# Interface replacements in a nanobody against a fungal glutaredoxin

The starting design was a 112-residue nanobody (VHH), modelled against a largely helical face of a glutaredoxin from Ascomycota.

Target sequence: MTMLPICLLSTEVKAAIDKAVASAPVVLFMKGTPETPQCGFSRASIQILGLQGVDPKKFTAFNVLEDPELRQGIKEYSDWPTIPQLYVEKEFIGGCDILMSMHQNGELAKLLAEKGVLVTGEPETEK

Starting binder sequence: EVQLVESGGGLVQAGGSLRLSCVASGITIDFDFAAWYRQPPGNERDWVATIADDDIGYADSVKGRFTVSRDNAKNTLYLQMNSLEPEDTATYYCWDVLNNIWGQGTLVTVSS

Here is the predicted structure of the unmutated complex.
């Protein structure tokens, strides 16, 4: 049996990623920016979040193409090998494939509503 | 009203090839984020492939044999299926992910 060493994330990089995922209630690590996505799955993830009505004031994106340490580090941080990666209230939710599945079955809308991160024009009222 | 219509299915011998088409009608829809699914007889609908802009993902069972493409001028999404196996027998559906629109399906039967 061969034991493979696991590459451990440095304390400094982990702390930086901790800060990034805490910077907003909804955080997306993506290739490119929301205005100029650089891959199809990153664009698709932005489109899904937009359809759900995520409040722009509660959303931040990080472009991993500008930061090689972030690009590698976020994969080790989440133990997920691909970009994009979605975090909601500091918890890793998934990549584009998970977002697709959750969009199709209504679970993404339920999660985002429960976390209070959707754009609202309505105060809490009971009728 | 927007509809997706699959075509190109039929009976084919193992080892053969088919090209499925999915045509959007009504308003023009680009297939920027779309998927192919299949439902084998008596089974649940299984993912086959996804296209997102220029990126394409495939299920392991079809990698190397199936290819997704699109032709925006014809408002059509394609699934090229090569080296077909009896296990590929299913009704094939296209899905426009963002609009949540499914086609009615086209049956592919692969005989040994």
């Amino acid at each position: 049996m061969t034991m493979l060493p696991i590459c451990l994330l440095s304390t400094e990089v982990k702390a930086a990623i901790d800060k990034a995922v805490a910077s907003a209630p909804v955080v997306l690590f993506m290739k490119g920016t929301p205005e100029t996505p650089q891959c199809g799955f990153s664009r698709a993830s932005i489109q899904i979040l937009g359809l759900q009505g995520v409040d722009p004031k509660k959303f931040t994106a990080f472009n991993v193409l500008e930061d090689p340490e972030l690009r590698q580090g976020i994969k080790e941080y989440s133990d997920w090998p691909t970009i994009p990666q979605l975090y909601v209230e500091k918890e890793f939710i998934g990549g584009c494939d998970i977002l697709m599945s959750m969009h199709q079955n209504g679970e993404l809308a339920k999660l985002l509503a429960e976390k209070g991160v959707l754009v609202t024009g309505e105060p809490e009222t009971e009728k | 009203e927007v509809q997706l219509v699959e075509s190109g299915g039929g009976l084919v011998q193992a080892g053969g090839s088919l090209r499925l088409s999915c045509v959007a009608s009504g308003i023009t829809i680009d297939f920027d984020f779309a998927a192919w699914y299949r439902q084998p007889p008596g089974n649940e609908r299984d993912w086959v492939a996804t296209i997102a802009d220029d990126d394409i993902g495939y299920a392991d069972s079809v990698k190397g044999r199936f290819t997704v493409s699109r032709d925006n001028a014809k408002n059509t999404l394609y699934l090229q299926m090569n080296s077909l196996e009896p296990e590929d027998t299913a009704t094939y559906y296209c899905w426009d992910v963002l609009n949540n629109i499914w086609g009615q399906g086209t049956l592919v039967t692969v005989s040994s």

Numbering is sequential along each chain and follows no antibody scheme. All structures and binding effects described here were computed, and none was measured.

In the binder's CDR1, F33 lay against target A44, I48 and M100. In CDR2, T50 touched target F41 and M100, while A52, D53 and D55 gathered around target G40 and F41, with D53 also forming a salt bridge to target R43. In CDR3, W95 met target Q104, V97 met target M100, and L98 met target Q47 and L51. Each round was built on, and compared with, the incumbent, the best design up to that point.

## Round 1: A52R

A52R in the binder produced looser predicted binding than the incumbent. The alanine had rested on target G40 and F41, whereas the variant could not be placed reliably. A long, charged arginine probably did not fit where a methyl group had approached so closely.

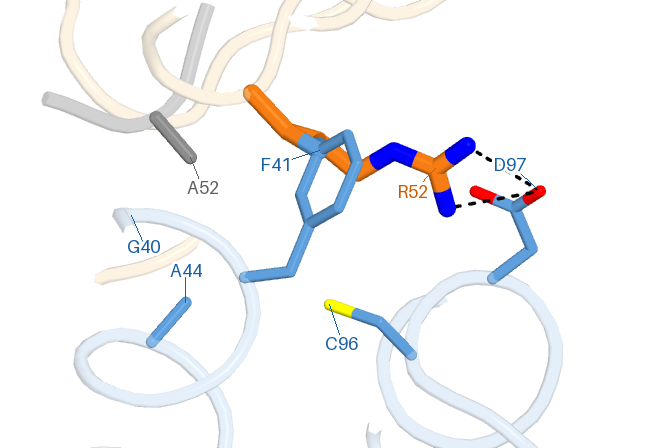
Binder A52R near target G40 and F41, with the old side chain gray, the new one orange and target residues blue. These views use one predicted model apiece and draw its polar contacts as dashes; the text goes by what most predictions agree on, which may be fewer bonds.

## Round 2: F33Y+T50R

With F33Y+T50R, the binder was predicted to grip the target worse, and its position became uncertain. Both original residues had touched target M100. Adding a hydroxyl and a charge beside this nonpolar side chain may have been costly, but the replacements were not separated.

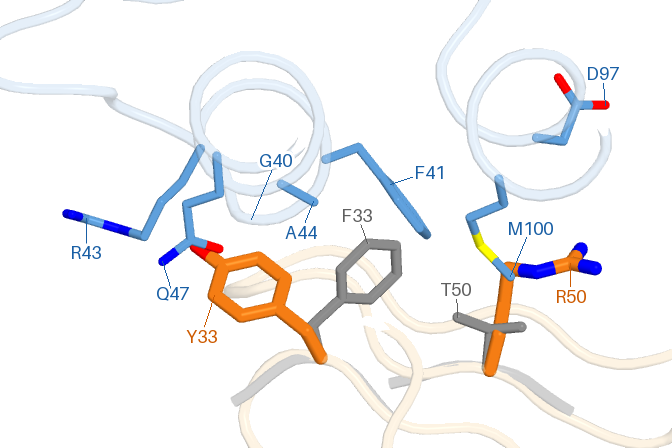
F33Y+T50R superposed on the earlier pose, near target F41, A44 and M100.

## Round 3: A52I+L98Y

In silico, the A52I+L98Y variant's affinity declined relative to the incumbent, and no dependable binding mode emerged. Isoleucine added branched bulk against target G40 and F41, and tyrosine enlarged the side chain facing target Q47 and L51. Crowding at either site was plausible.

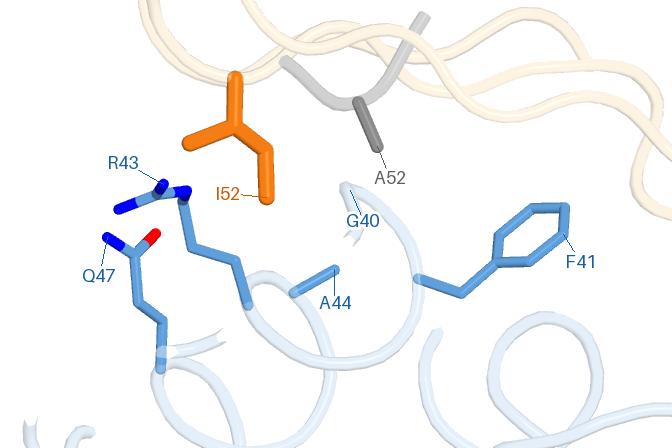
A52I beside target G40, F41 and A44.

## Round 4: D55K+V97F

Introduced into the binder, D55K+V97F compromised predicted affinity and left the pose unresolved. Binder D55 had hydrogen-bonded to the backbone of target G40, and lysine could not serve as an acceptor in its place. Phenylalanine may also have been too large where valine had met target M100.

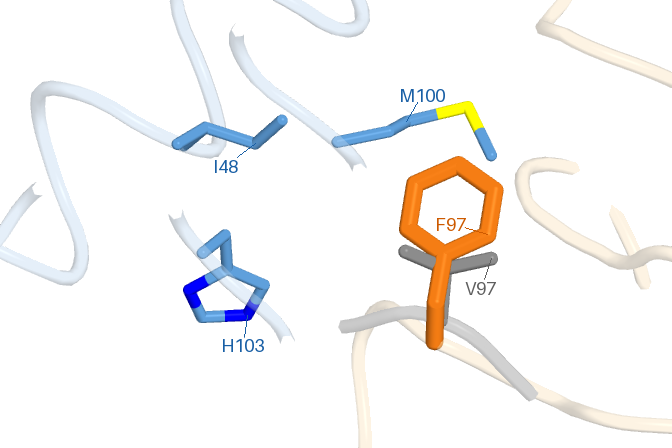
V97F overlaid on the earlier pose, near target I48, M100 and H103.

## Round 5: D55W

The binder was altered by D55W alone. Its modelled grip was thereby loosened, with no trustworthy placement. Tryptophan offered more surface for target F41 but lacked the carboxylate, suggesting that the bond to target G40 mattered more. The starting design remained the incumbent.

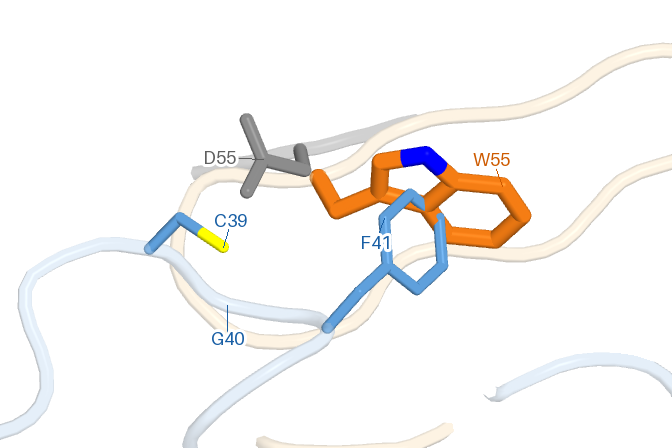
D55W superposed on the earlier pose, beside target C39, G40 and F41.

## Round 6: T50Y+G57R

Per the model, T50Y+G57R greatly enhanced recognition of the target, and both replacements were carried forward. Binder G57 had only grazed target F41. Arginine lay against that ring and formed a salt bridge with target D97, suiting a site where aromatic and acidic groups adjoin. Binder Y50 kept the contact with target M100 but not F41.

Elsewhere, binder D32 gained a salt bridge with target R43, and binder F33 shifted from target I48 and M100 toward R43. This round alone could not apportion the credit.

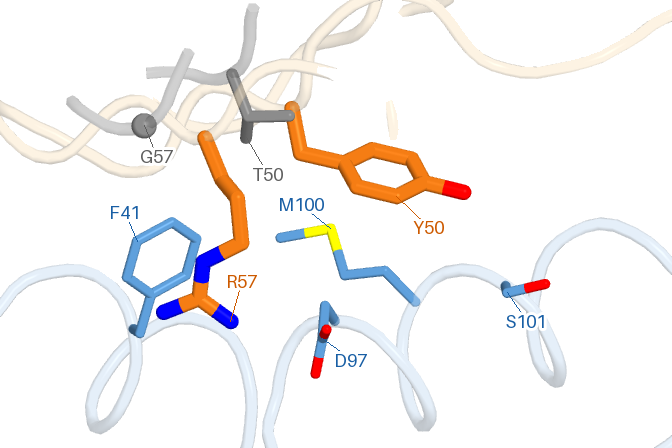
T50Y+G57R near target F41, D97 and M100.

## Round 7: A52S+L98I

A52S+L98I produced much looser predicted binding than the new incumbent, without a well-defined complex. Serine brought a hydroxyl to the close contact with target G40 and F41, where it may have lacked a partner. Isoleucine reshaped the side chain that had rested on target Q47.

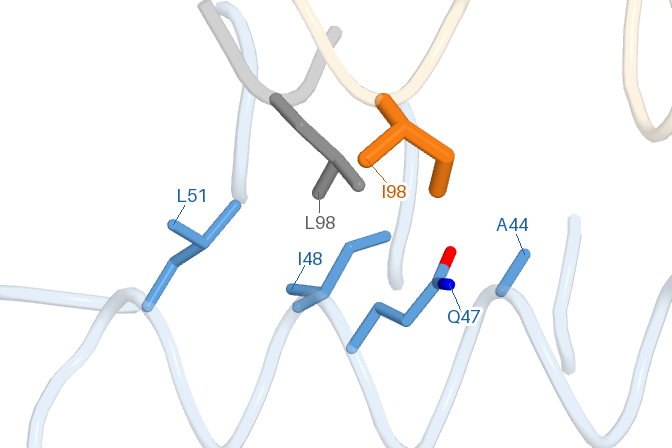
L98I near target Q47, I48 and L51.

## Round 8: D53F

With D53F, the binder was expected to grip the target far worse, and no reliable pose was found. The aspartate had touched target G40 and paired with target R43. Phenylalanine removed the charge and added bulk, so loss of the salt bridge was a likely cause.

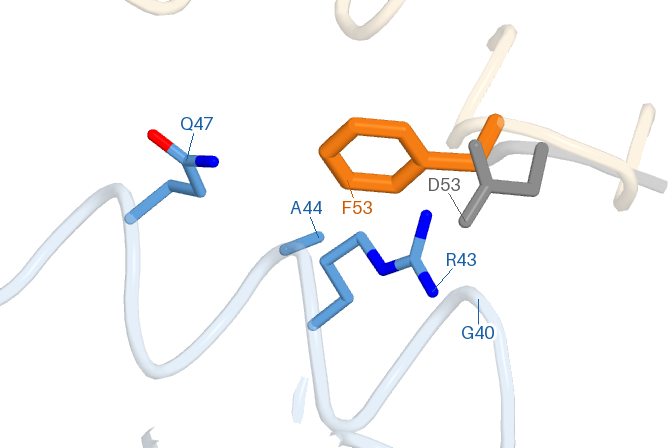
D53F near target G40 and R43.

## Round 9: F33N

In silico, the F33N variant's affinity fell sharply, and its placement was uncertain. In the incumbent, the ring had covered target R43, A44 and Q47. A smaller, polar asparagine probably could not supply that broad contact with the helix.

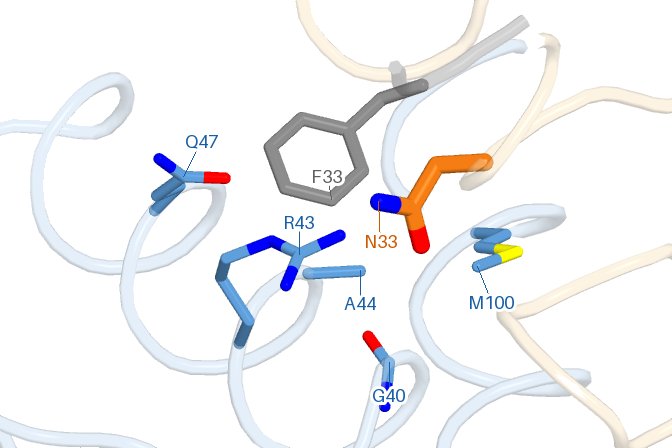
F33N facing target R43, A44 and Q47.

## Round 10: R57K+L98I

Introduced together, R57K+L98I roughly conserved predicted affinity, and the incumbent was retained. Lysine reproduced both the contact with target F41 and the salt bridge to target D97, suggesting that either long, basic side chain could serve. Isoleucine only brushed target Q47 and L51. Its tolerance here pointed to A52S as the likelier liability in round 7.

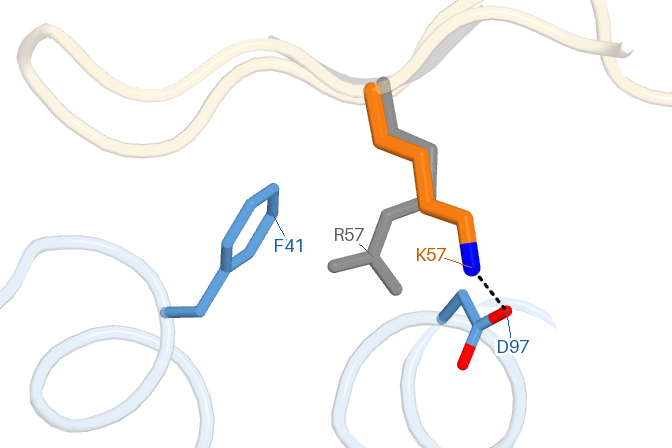
R57K beside target F41 and D97.

## Round 11: I51Y+L98F

The binder was altered by I51Y+L98F. Its predicted grip was greatly loosened, and its orientation became unclear. Binder I51 had scarcely reached target M100, so tyrosine may have disturbed the nanobody itself. Alternatively, a ring at binder position 98 may have fitted poorly against target Q47, consistent with round 3.

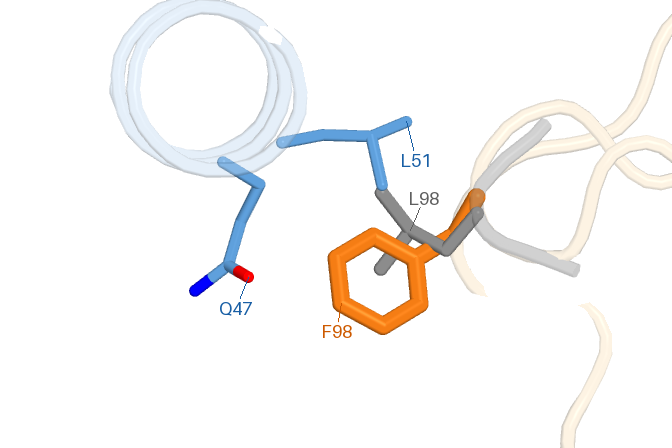
L98F overlaid on the earlier pose, near target Q47 and L51.

## Round 12: N99L

Per the model, N99L probably enhanced recognition of the target, and the variant became the incumbent. Neither asparagine nor leucine at this CDR3 position touched the target consistently, so the contacts did not explain the gain. An effect on loop shape was possible.

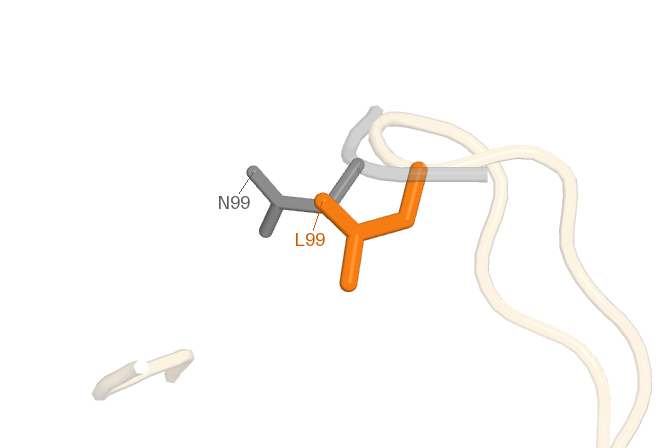
N99L, with no target residue close enough to be drawn.

## Round 13: D55L+R57F

D55L+R57F produced far looser computed binding than the incumbent, with no dependable pose. These nonpolar side chains could form neither the hydrogen bond to target G40 nor the salt bridge to target D97. Either loss may have been responsible.

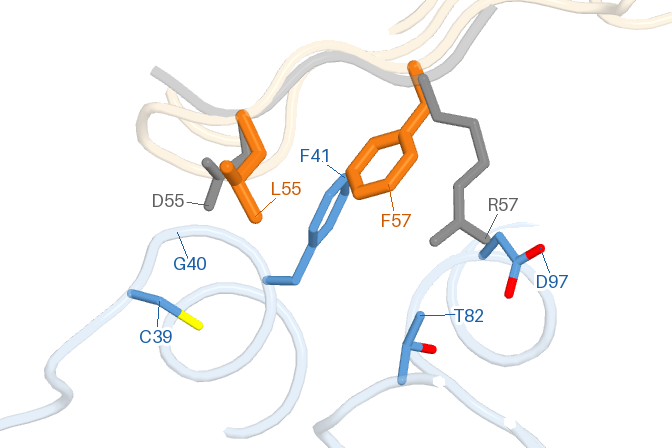
D55L+R57F superposed on the earlier pose, near target G40, F41 and D97.

## Round 14: Y50T+D54E

With Y50T+D54E, the binder was predicted to grip the target better, and both replacements were kept. The restored threonine still touched target M100, though it gave up tyrosine's contact with target D97. Binder position 54 made no lasting contact before or after, while binder framework residue Y37 gained a hydrogen bond to target Q104.

Neither replacement could be credited alone. However, tyrosine at position 50 appeared dispensable, which favored G57R as the source of the gain in round 6.

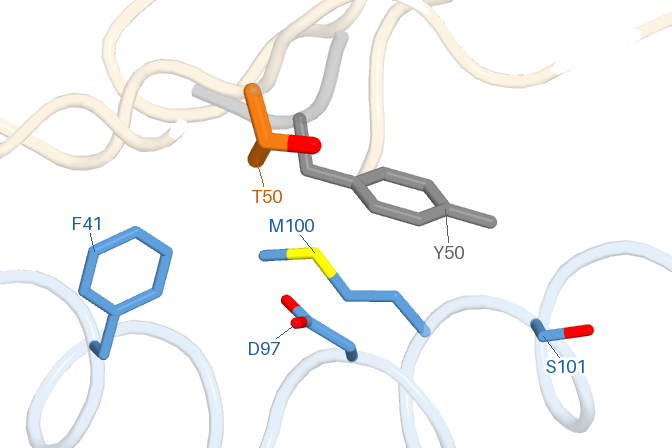
Y50T near target F41, D97 and M100.

## Round 15: N100Q

In silico, the N100Q variant's affinity declined steeply. Binder N100 had touched target Q104 and hydrogen-bonded to the backbone of target H103 and Q104. Glutamine, one methylene longer, merely skimmed target L51 and H103.

Binder Y37 also lost its bond to target Q104, and binder V97 lost both its contact with target I48 and its backbone bond to target H103. Binder R57 gained packing against target D97, without apparent compensation. The amide seemed to require asparagine's exact reach.

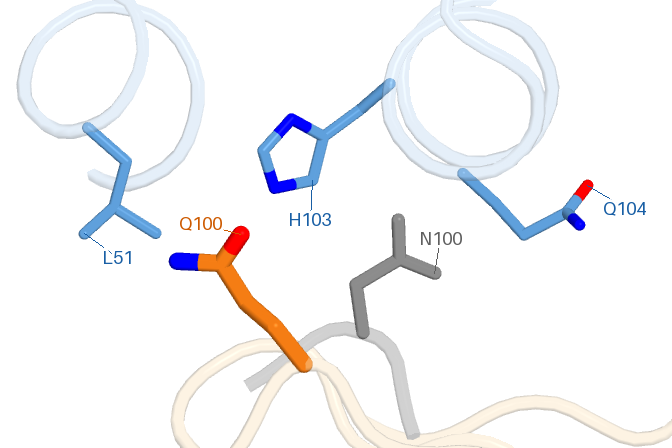
N100Q near target L51, H103 and Q104.

## Round 16: D55W+I56T

Introduced into the binder, D55W+I56T severely compromised predicted affinity. Tryptophan lay against target C39 and F41, but the hydrogen bond to target G40 was gone. Binder position 56 made only marginal contact with target F41 as either residue. Together with round 5, this implicated the loss of the aspartate.

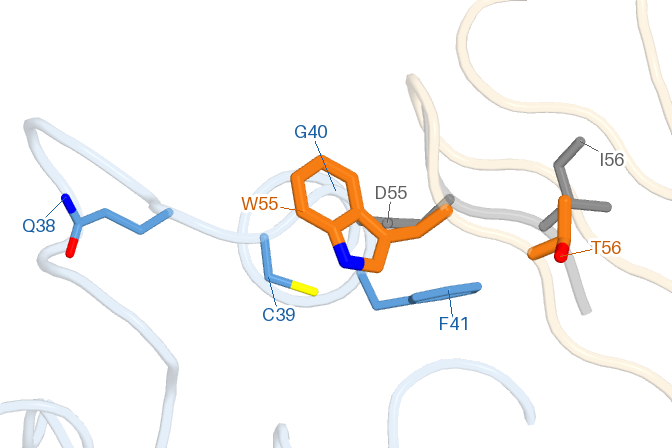
D55W+I56T near target C39, G40 and F41.

## What the target wants from a binder

The best design came from round 14 and carried D54E, G57R and N99L relative to the start. Its modelled interface was confident, and its predicted binding was far better.

Final binder sequence: EVQLVESGGGLVQAGGSLRLSCVASGITIDFDFAAWYRQPPGNERDWVATIADEDIRYADSVKGRFTVSRDNAKNTLYLQMNSLEPEDTATYYCWDVLLNIWGQGTLVTVSS

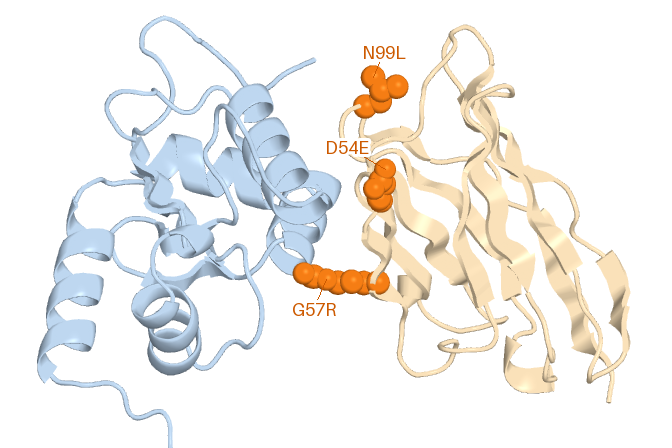
The final complex, with the target pale blue, the binder pale orange and side chains that differ from the start as orange spheres.

Around target G40 and F41, the predictions favored a small, nonpolar residue at binder position 52 and a hydrogen-bonding aspartate at 55. Binder position 57 was best served by a long, basic side chain against target F41, although its salt bridge to target D97 did not persist in the final model. Target R43 was matched by acidic binder residues D32 and D53, with the ring of binder F33 covering the adjacent helix.

Around target M100, H103 and Q104, the favored arrangement used compact binder residues T50 and V97, aromatic binder residues Y37, W95 and W102, and the short amide of binder N100. An aliphatic side chain sufficed at binder position 98, facing target Q47.

The predictions disfavored enlarging binder A52 or making it polar, replacing the carboxylates at 53 or 55, exchanging the ring at 33 for a small polar group, and lengthening N100. Aromatics at 51, 97 or 98 also appeared only in weaker designs, though always alongside another replacement.